# Substitutions in a minibinder against a phage gp6-like head-tail connector protein

The target is a phage gp6-like head-tail connector protein.

Target sequence: MIDLSTVKQHCNIEIDFTDDDNLLNIYMKMAAQYVSNVTRRNLYYSTEDEDYKNDPQSLLVDELIIGAMLQLIGHWYENREAINIGNAASEIPITTNMLLQPYIIYGV

Starting binder sequence: SMDFDADNLTPEQRKELRAIIEANMEDLAARAKENEGKMTEKERENYKENAEFYSELMEKLKQ

Every structure and outcome here is a computed prediction, and no binding has been measured.

## 1. What does D3F/D5Y/L9M do to the starting binder?

Result: The variant scores far below the starting design, which remains the reference. In that design, the backbone of binder D3 hydrogen-bonds to target K29 and D5 rests on target N22, both from the first helix, while loop residue L9 lies against target N22, L23 and I26. Aromatic rings may be too bulky for this partly polar edge, but the variant has no reliable pose in which to check.

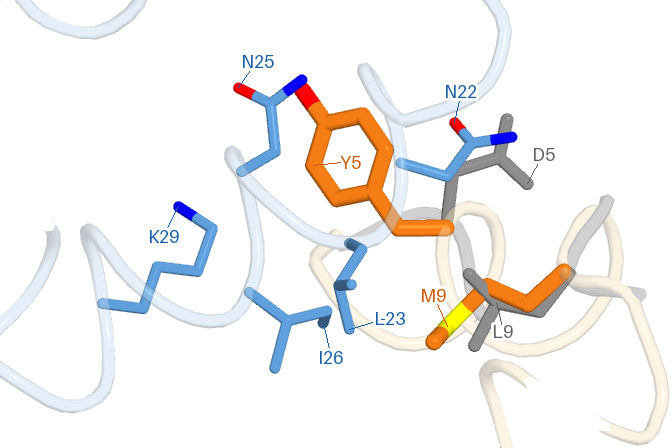
D5Y and L9M near target N22, L23 and I26, with old side chains gray, new ones orange and target residues blue. Throughout, dashed lines are the polar contacts of just the one model drawn; a bond that most other predictions lack is treated as absent in the text.

## 2. How does Q13Y/E43W/N50H fare?

Result: These substitutions are expected to hurt badly and are dropped. Binder Q13, in the second helix, hydrogen-bonds to target D20 and the backbone of D19. In the third helix, E43 forms a salt bridge with target R40, and N50 touches target N37. The variant cannot be placed confidently, plausibly because larger rings reproduce these polar pairings poorly.

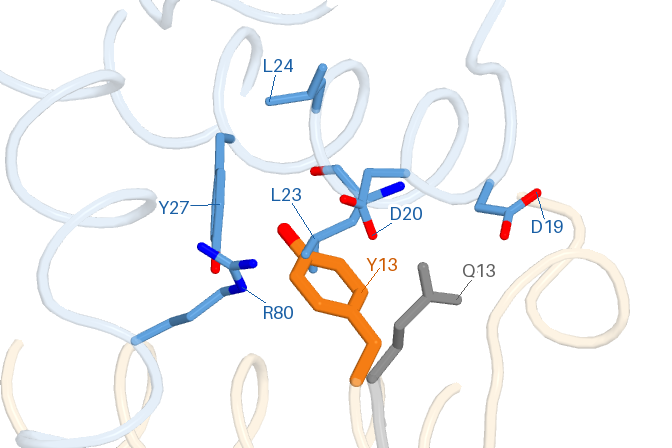
Q13Y, laid onto the earlier pose, near target D19, D20 and L23.

## 3. What follows from A19W/L28F/N46Y?

Result: The modelled interaction gets much weaker, so the reference stands. Binder A19 sits against target I83, L28 grazes target N37, and N46 hydrogen-bonds to that same asparagine. All become aromatic, which could crowd the interface, though no dependable pose shows where.

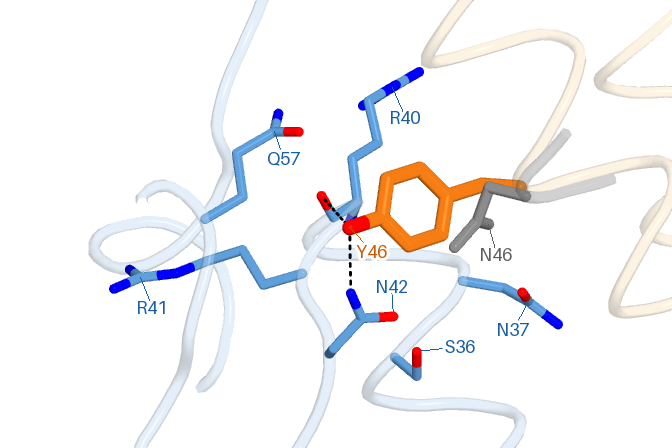
N46Y near target N37, R40, R41 and N42.

## 4. What is the effect of I20L/L28M?

Result: This pair scores above the starting design and becomes the reference. Like the isoleucine before it, binder L20 nestles among target Y27, M30, W76 and I83, a hydrophobic patch suited to an aliphatic side chain. M28 settles against target N37, which leucine only brushed, perhaps because methionine is longer and more flexible. Binder N46 also gains target R40, while L17 loses target M30. Either substitution could account for the gain.

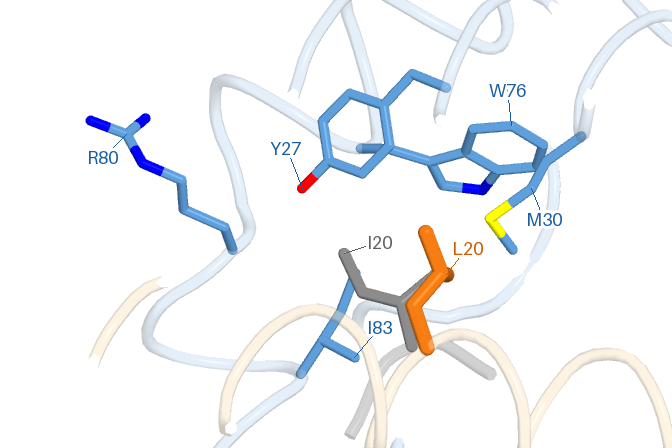
I20L among target Y27, M30, W76 and I83.

## 5. How does L9M/L20I/F53N compare?

Result: A large loss is predicted, and the variant is set aside. Binder M9 keeps target I26 but lets go of N22 and L23, and I20 no longer reaches target Y27. In the third helix, F53 covered target K29, M30 and Q33, whereas the small, polar N53 meets only Q33, with a hydrogen bond. Binder Q13 also loses its bonds to target D19 and D20. New contacts elsewhere apparently cannot repay the lost packing and bonds.

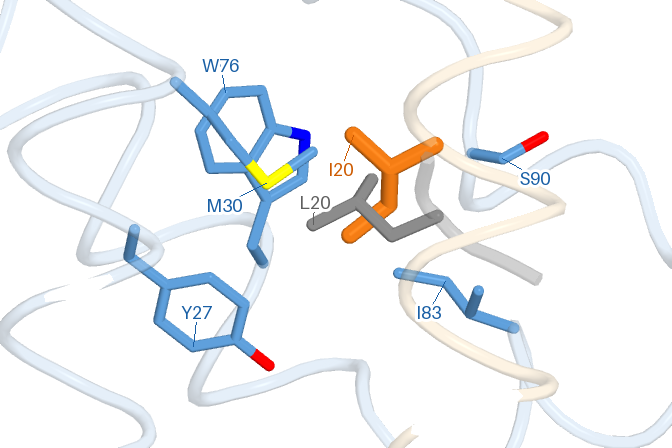
L20I beside target Y27, M30, W76 and I83.

## 6. What happens with E12K/L17I/N46T?

Result: The modelled interaction gets stronger, and all three substitutions join the reference. Binder E12 hardly touched target N84, while K12 forms a salt bridge with target E81, so the charge reversal is a plausible contributor. I17 holds target L23 and I26 but gives up Y27. T46 keeps asparagine's hydrogen bond to target N42 and packs against R41 and N42, shedding the bonds to S36 and the R41 backbone. Binder K42 also gains a salt bridge with target D55, and R31 moves its hydrogen bond from target N37 to Y34. The credit cannot be divided.

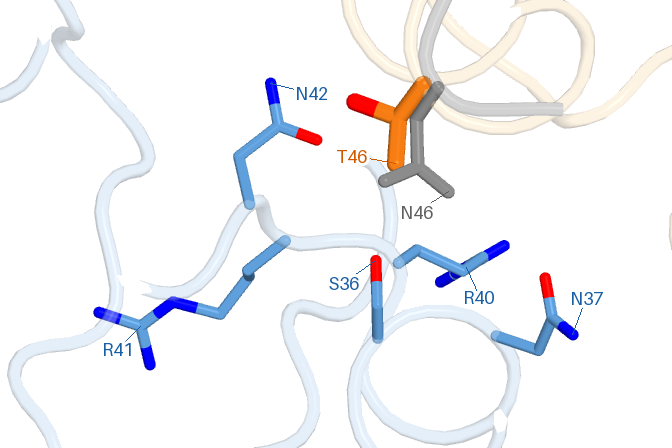
N46T near target S36, R41 and N42.

## 7. Where does I21F/R31I lead?

Result: It scores far below the reference and is not kept. In the second helix, binder I21 rested on target M30, which F21 only skims despite its size. I31 still touches target V38 but cannot supply arginine's hydrogen bond to Y34. The salt bridge from binder K42 to target D55 also disappears. These polar losses may matter, although other hydrogen bonds form.

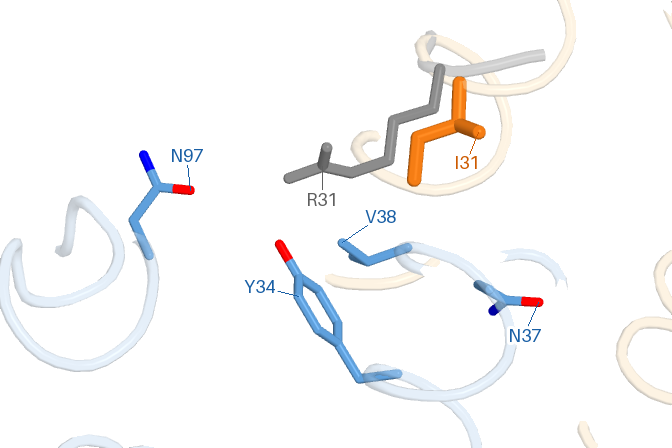
R31I near target Y34, N37 and V38.

## 8. What does K15R/K42Q/L57F change?

Result: The set is expected to hurt considerably, leaving the reference unchanged. Binder R15 largely slips off target N84, where lysine packed. The neutral Q42 stays on target Q57 but forfeits the salt bridge to D55. F57 meets target I26 and M30 as leucine did, yet its binder neighbour F53 loses M30, possibly through crowding. Binder T46 and E49 also lose their hydrogen bonds to target N42.

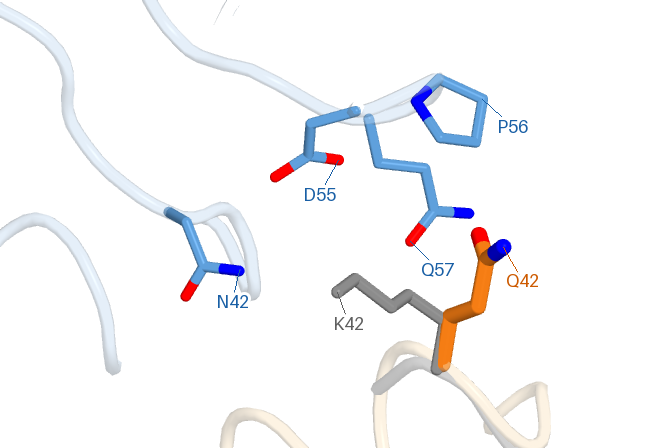
K42Q beside target D55 and Q57.

## 9. How does the binder respond to I17V/A19Y?

Result: The modelled interaction gets weaker, and neither substitution is carried forward. The shorter binder V17 retains target I26 but loses L23. Y19 touches target I83, whereas alanine touched both I83 and N84. Valine may underfill its hydrophobic site, and the ring seems to add no useful packing.

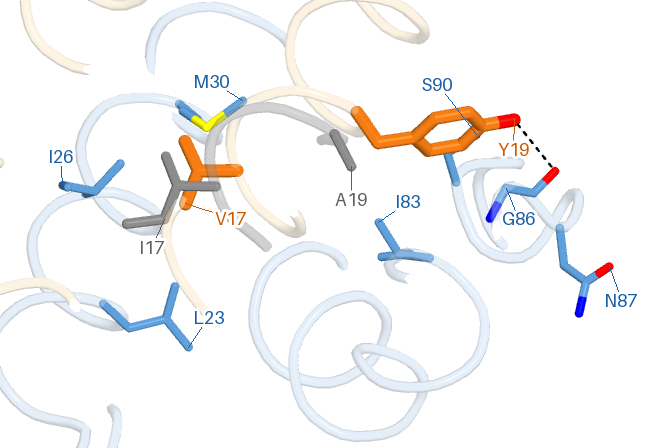
I17V and A19Y near target L23, I26 and I83.

## 10. What comes of E16L/F53L?

Result: The pair falls far below the reference and is discarded. Binder E16 lies against target R80 and N84, forming a salt bridge with R80 that leucine cannot make. L53 offers less surface than phenylalanine for covering target K29, M30 and Q33. Either loss could matter, but the variant's position on the target is uncertain.

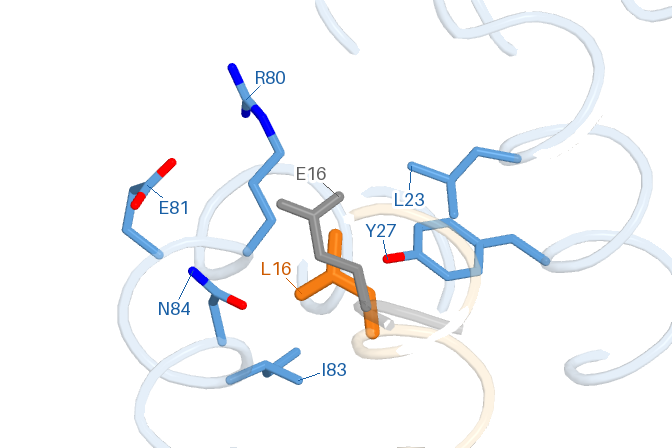
E16L near target R80, E81 and N84.

## 11. What does L9F/N50D do?

Result: A much weaker interaction is predicted, so the reference stays. Binder L9 fits against target N22 and I26, where a rigid ring may be awkward. N50 hydrogen-bonds to target S36 and N37; aspartate has a similar shape but trades the amide's hydrogen-bond donor for a negative charge. With no trustworthy pose, both explanations are tentative.

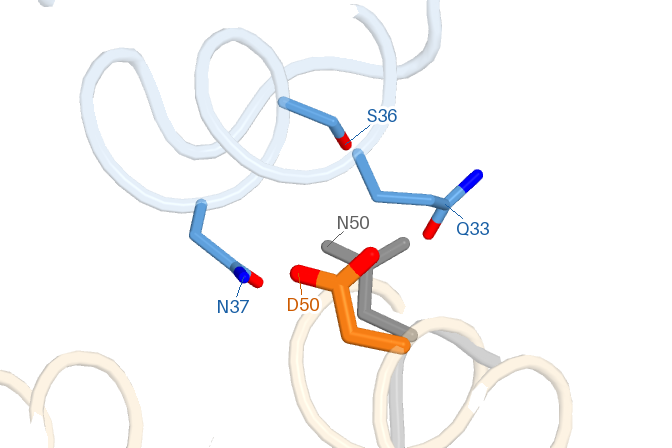
N50D, laid onto the earlier pose, near target Q33, S36 and N37.

## 12. How does D3E/N24L compare?

Result: It scores about level with the reference and is not adopted. Binder E3 makes a backbone hydrogen bond to target K29, which D3 only grazed, though such a bond needs no particular side chain. L24 packs on target Y34 and W76, aromatic residues that asparagine scarcely reached. Meanwhile binder R31 trades target Y34 for N37, and E49 loses its bond to target N42. Gains and losses may cancel.

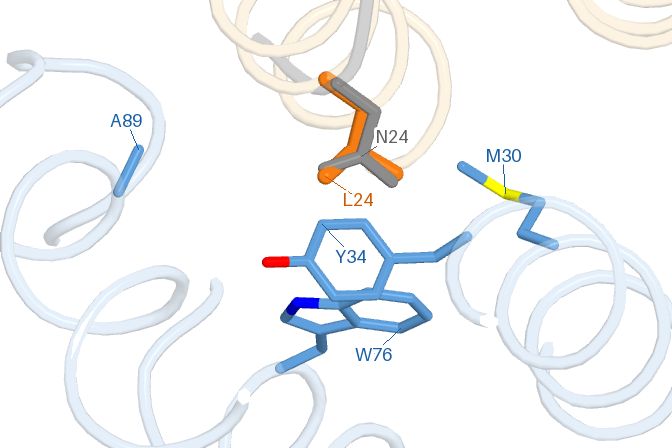
N24L near target M30, Y34 and W76.

## 13. What is the outcome of L20I/Y54F?

Result: These substitutions are expected to hurt and are left behind. Binder I20 touches target Y27, M30, W76 and I83, just as leucine did. F54, lacking tyrosine's hydroxyl, sits more closely on target M30 and Q33. Those contacts do not explain the decline. Losses elsewhere might: binder A19 leaves target N84, I21 leaves target M30, and K42 loses its salt bridge to target D55.

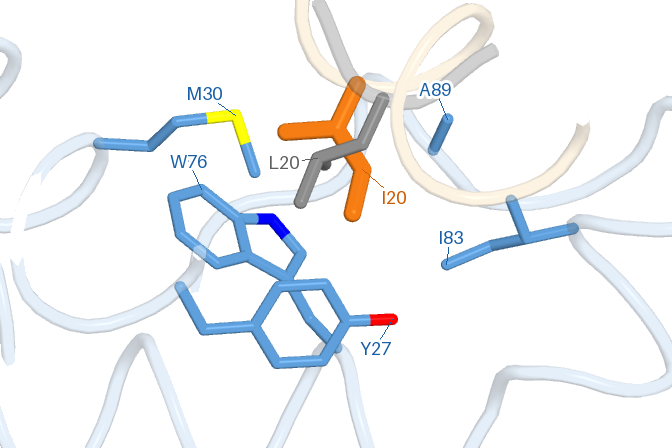
L20I among target Y27, M30, W76 and I83.

## 14. What happens with Q13H/E43M/F53L?

Result: The modelled interaction weakens sharply, and the reference is retained. Histidine at binder position 13 may miss glutamine's hydrogen bonds to target D19 and D20. M43 lacks the charge to pair with target R40, and L53 removes the ring lying over target M30. No convincing pose emerges to separate these effects.

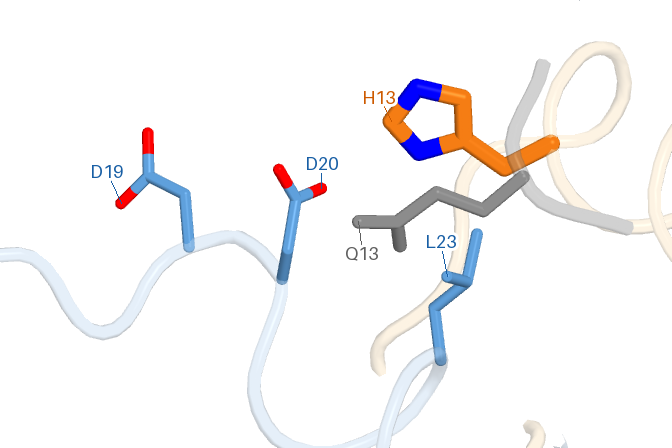
Q13H, laid onto the earlier pose, near target D19, D20 and L23.

## 15. How does F4E/I21T/S55T fare?

Result: The variant scores above the reference and replaces it. Binder F4 packed on target I26, but E4 has no lasting contact. T21 only brushes target M30, where isoleucine packed, and position 55 makes no stable contact as serine or threonine. These changes alone do not explain the gain. Binder D5, however, now lies against target N22 and N25 and hydrogen-bonds to N25, while N8 loses its backbone bond to target N22. The first helix may have settled more favorably.

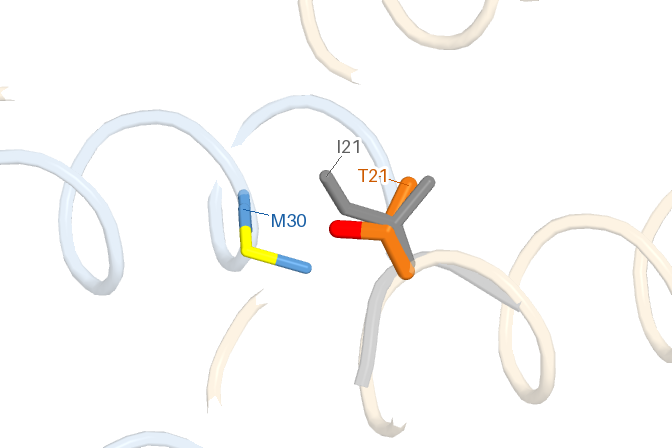
I21T beside target M30.

## 16. What follows from D5G/A19F/N50L?

Result: A steep drop is predicted, and the set is not kept. Binder D5 now touches target N22, N25 and I26; glycine removes that side chain and may loosen the helix. F19 puts bulk where alanine fits against target I83 and N84. L50 cannot make asparagine's hydrogen bonds, now to target Q33 and S36. The variant's pose is too uncertain to confirm any of these causes.

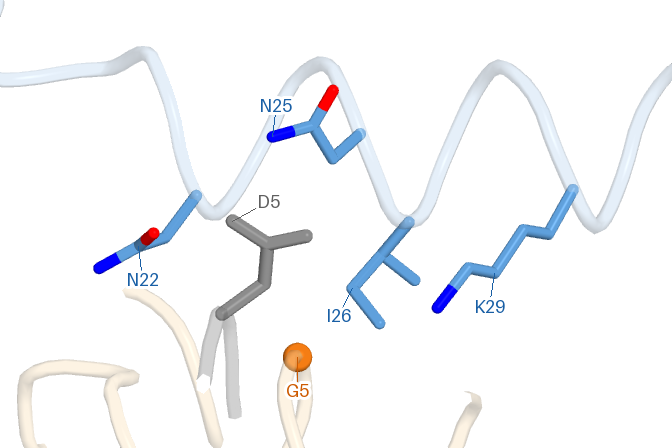
D5G near target N22, N25 and I26.

## 17. What is the effect of Q13R/E43Y/Y54N?

Result: The variant scores far below the reference, which stays in place. Binder R13 forms a salt bridge with target D20, but loses the bond to the D19 backbone and brings positive charge close to target R80. Y43 packs on target R40 and R41 and bonds to the S36 backbone, at the cost of the R40 salt bridge. N54 gains a hydrogen bond to target Q33, which tyrosine only skimmed. Binder E16 also loses its salt bridge to target R80, so poorer charge matching may outweigh the new bonds.

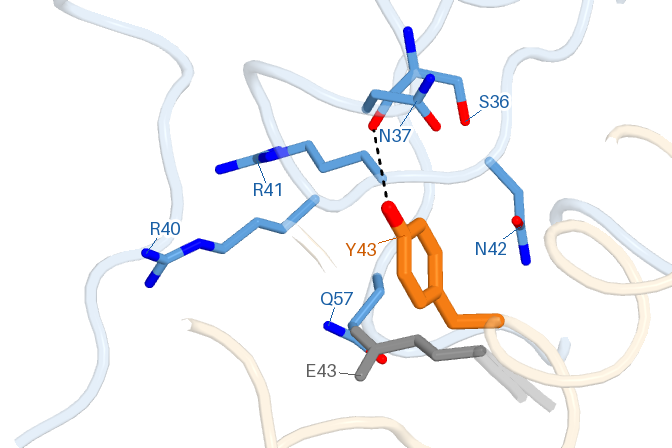
E43Y near target S36, R40 and R41, with the old binder laid onto the new pose.

## 18. What does D5F/N8R/L9Q do?

Result: It is expected to hurt greatly and is not adopted. Binder F5 cannot make aspartate's hydrogen bond to target N25. R8 adds a long, charged side chain where asparagine only grazed target N22. Q9 puts a polar amide where leucine met target L23 and I26. These look like mismatches, though no reliable pose is available to test them.

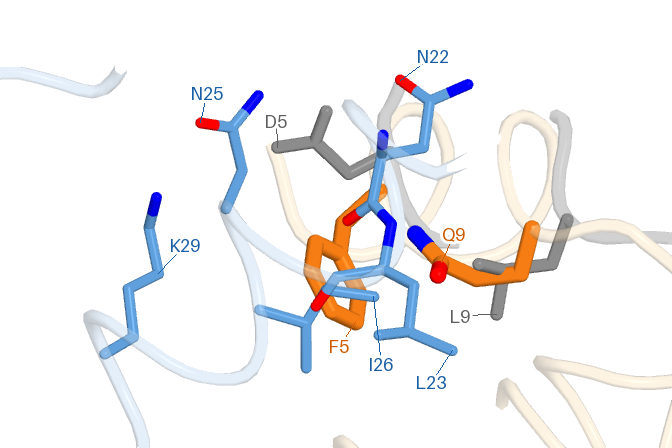
D5F and L9Q, laid onto the earlier pose, near target N22, L23, N25 and I26.

## What does this target want from a binder?

The best design is the reference from round 15, carrying F4E/E12K/L17I/I20L/I21T/L28M/N46T/S55T. It scores far above the start, and its interface is predicted with confidence.

Final binder sequence: SMDEDADNLTPKQRKEIRALTEANMEDMAARAKENEGKMTEKERETYKENAEFYTELMEKLKQ

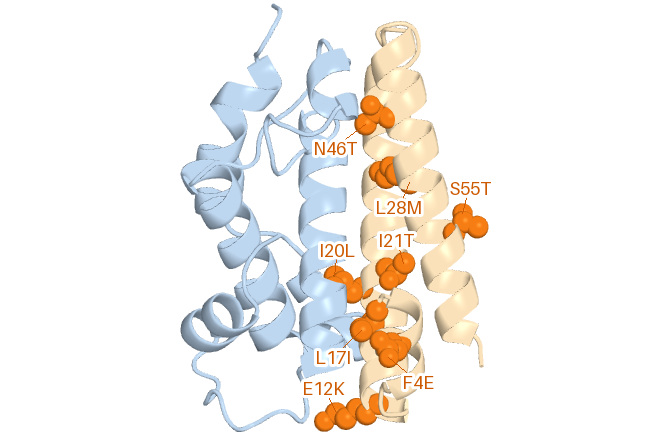
The final complex, with the target pale blue, the binder pale orange and side chains that differ from the start as orange spheres.

Every round changed several residues, so preferences at single positions are inferences. The predictions favor a hydrophobic core: binder L9 and I17 on target L23 and I26, L20 among target Y27, M30, W76 and I83, and L57 on target I26 and M30. Position 53 appears to need an aromatic ring over target K29, M30 and Q33, while a small alanine suits position 19 and a flexible methionine suits position 28.

Around that core, the predictions favor complementary charges: binder K12 with target E81, E16 with target R80, K42 with target D55, and E43 with target R40. Hydrogen bonds complete the interface, from binder D5 to target N25, Q13 to target D19 and D20, R31 to target Y34, T46 to target N42, and N50 to target Q33 and S36.

The models argue against aromatic residues at binder positions 5, 19 and 43, against replacing L9, Q13 or N50 with the alternatives tried, against shrinking F53, and against removing the paired charges. A new contact is not enough in itself, since several variants gained contacts and still scored lower.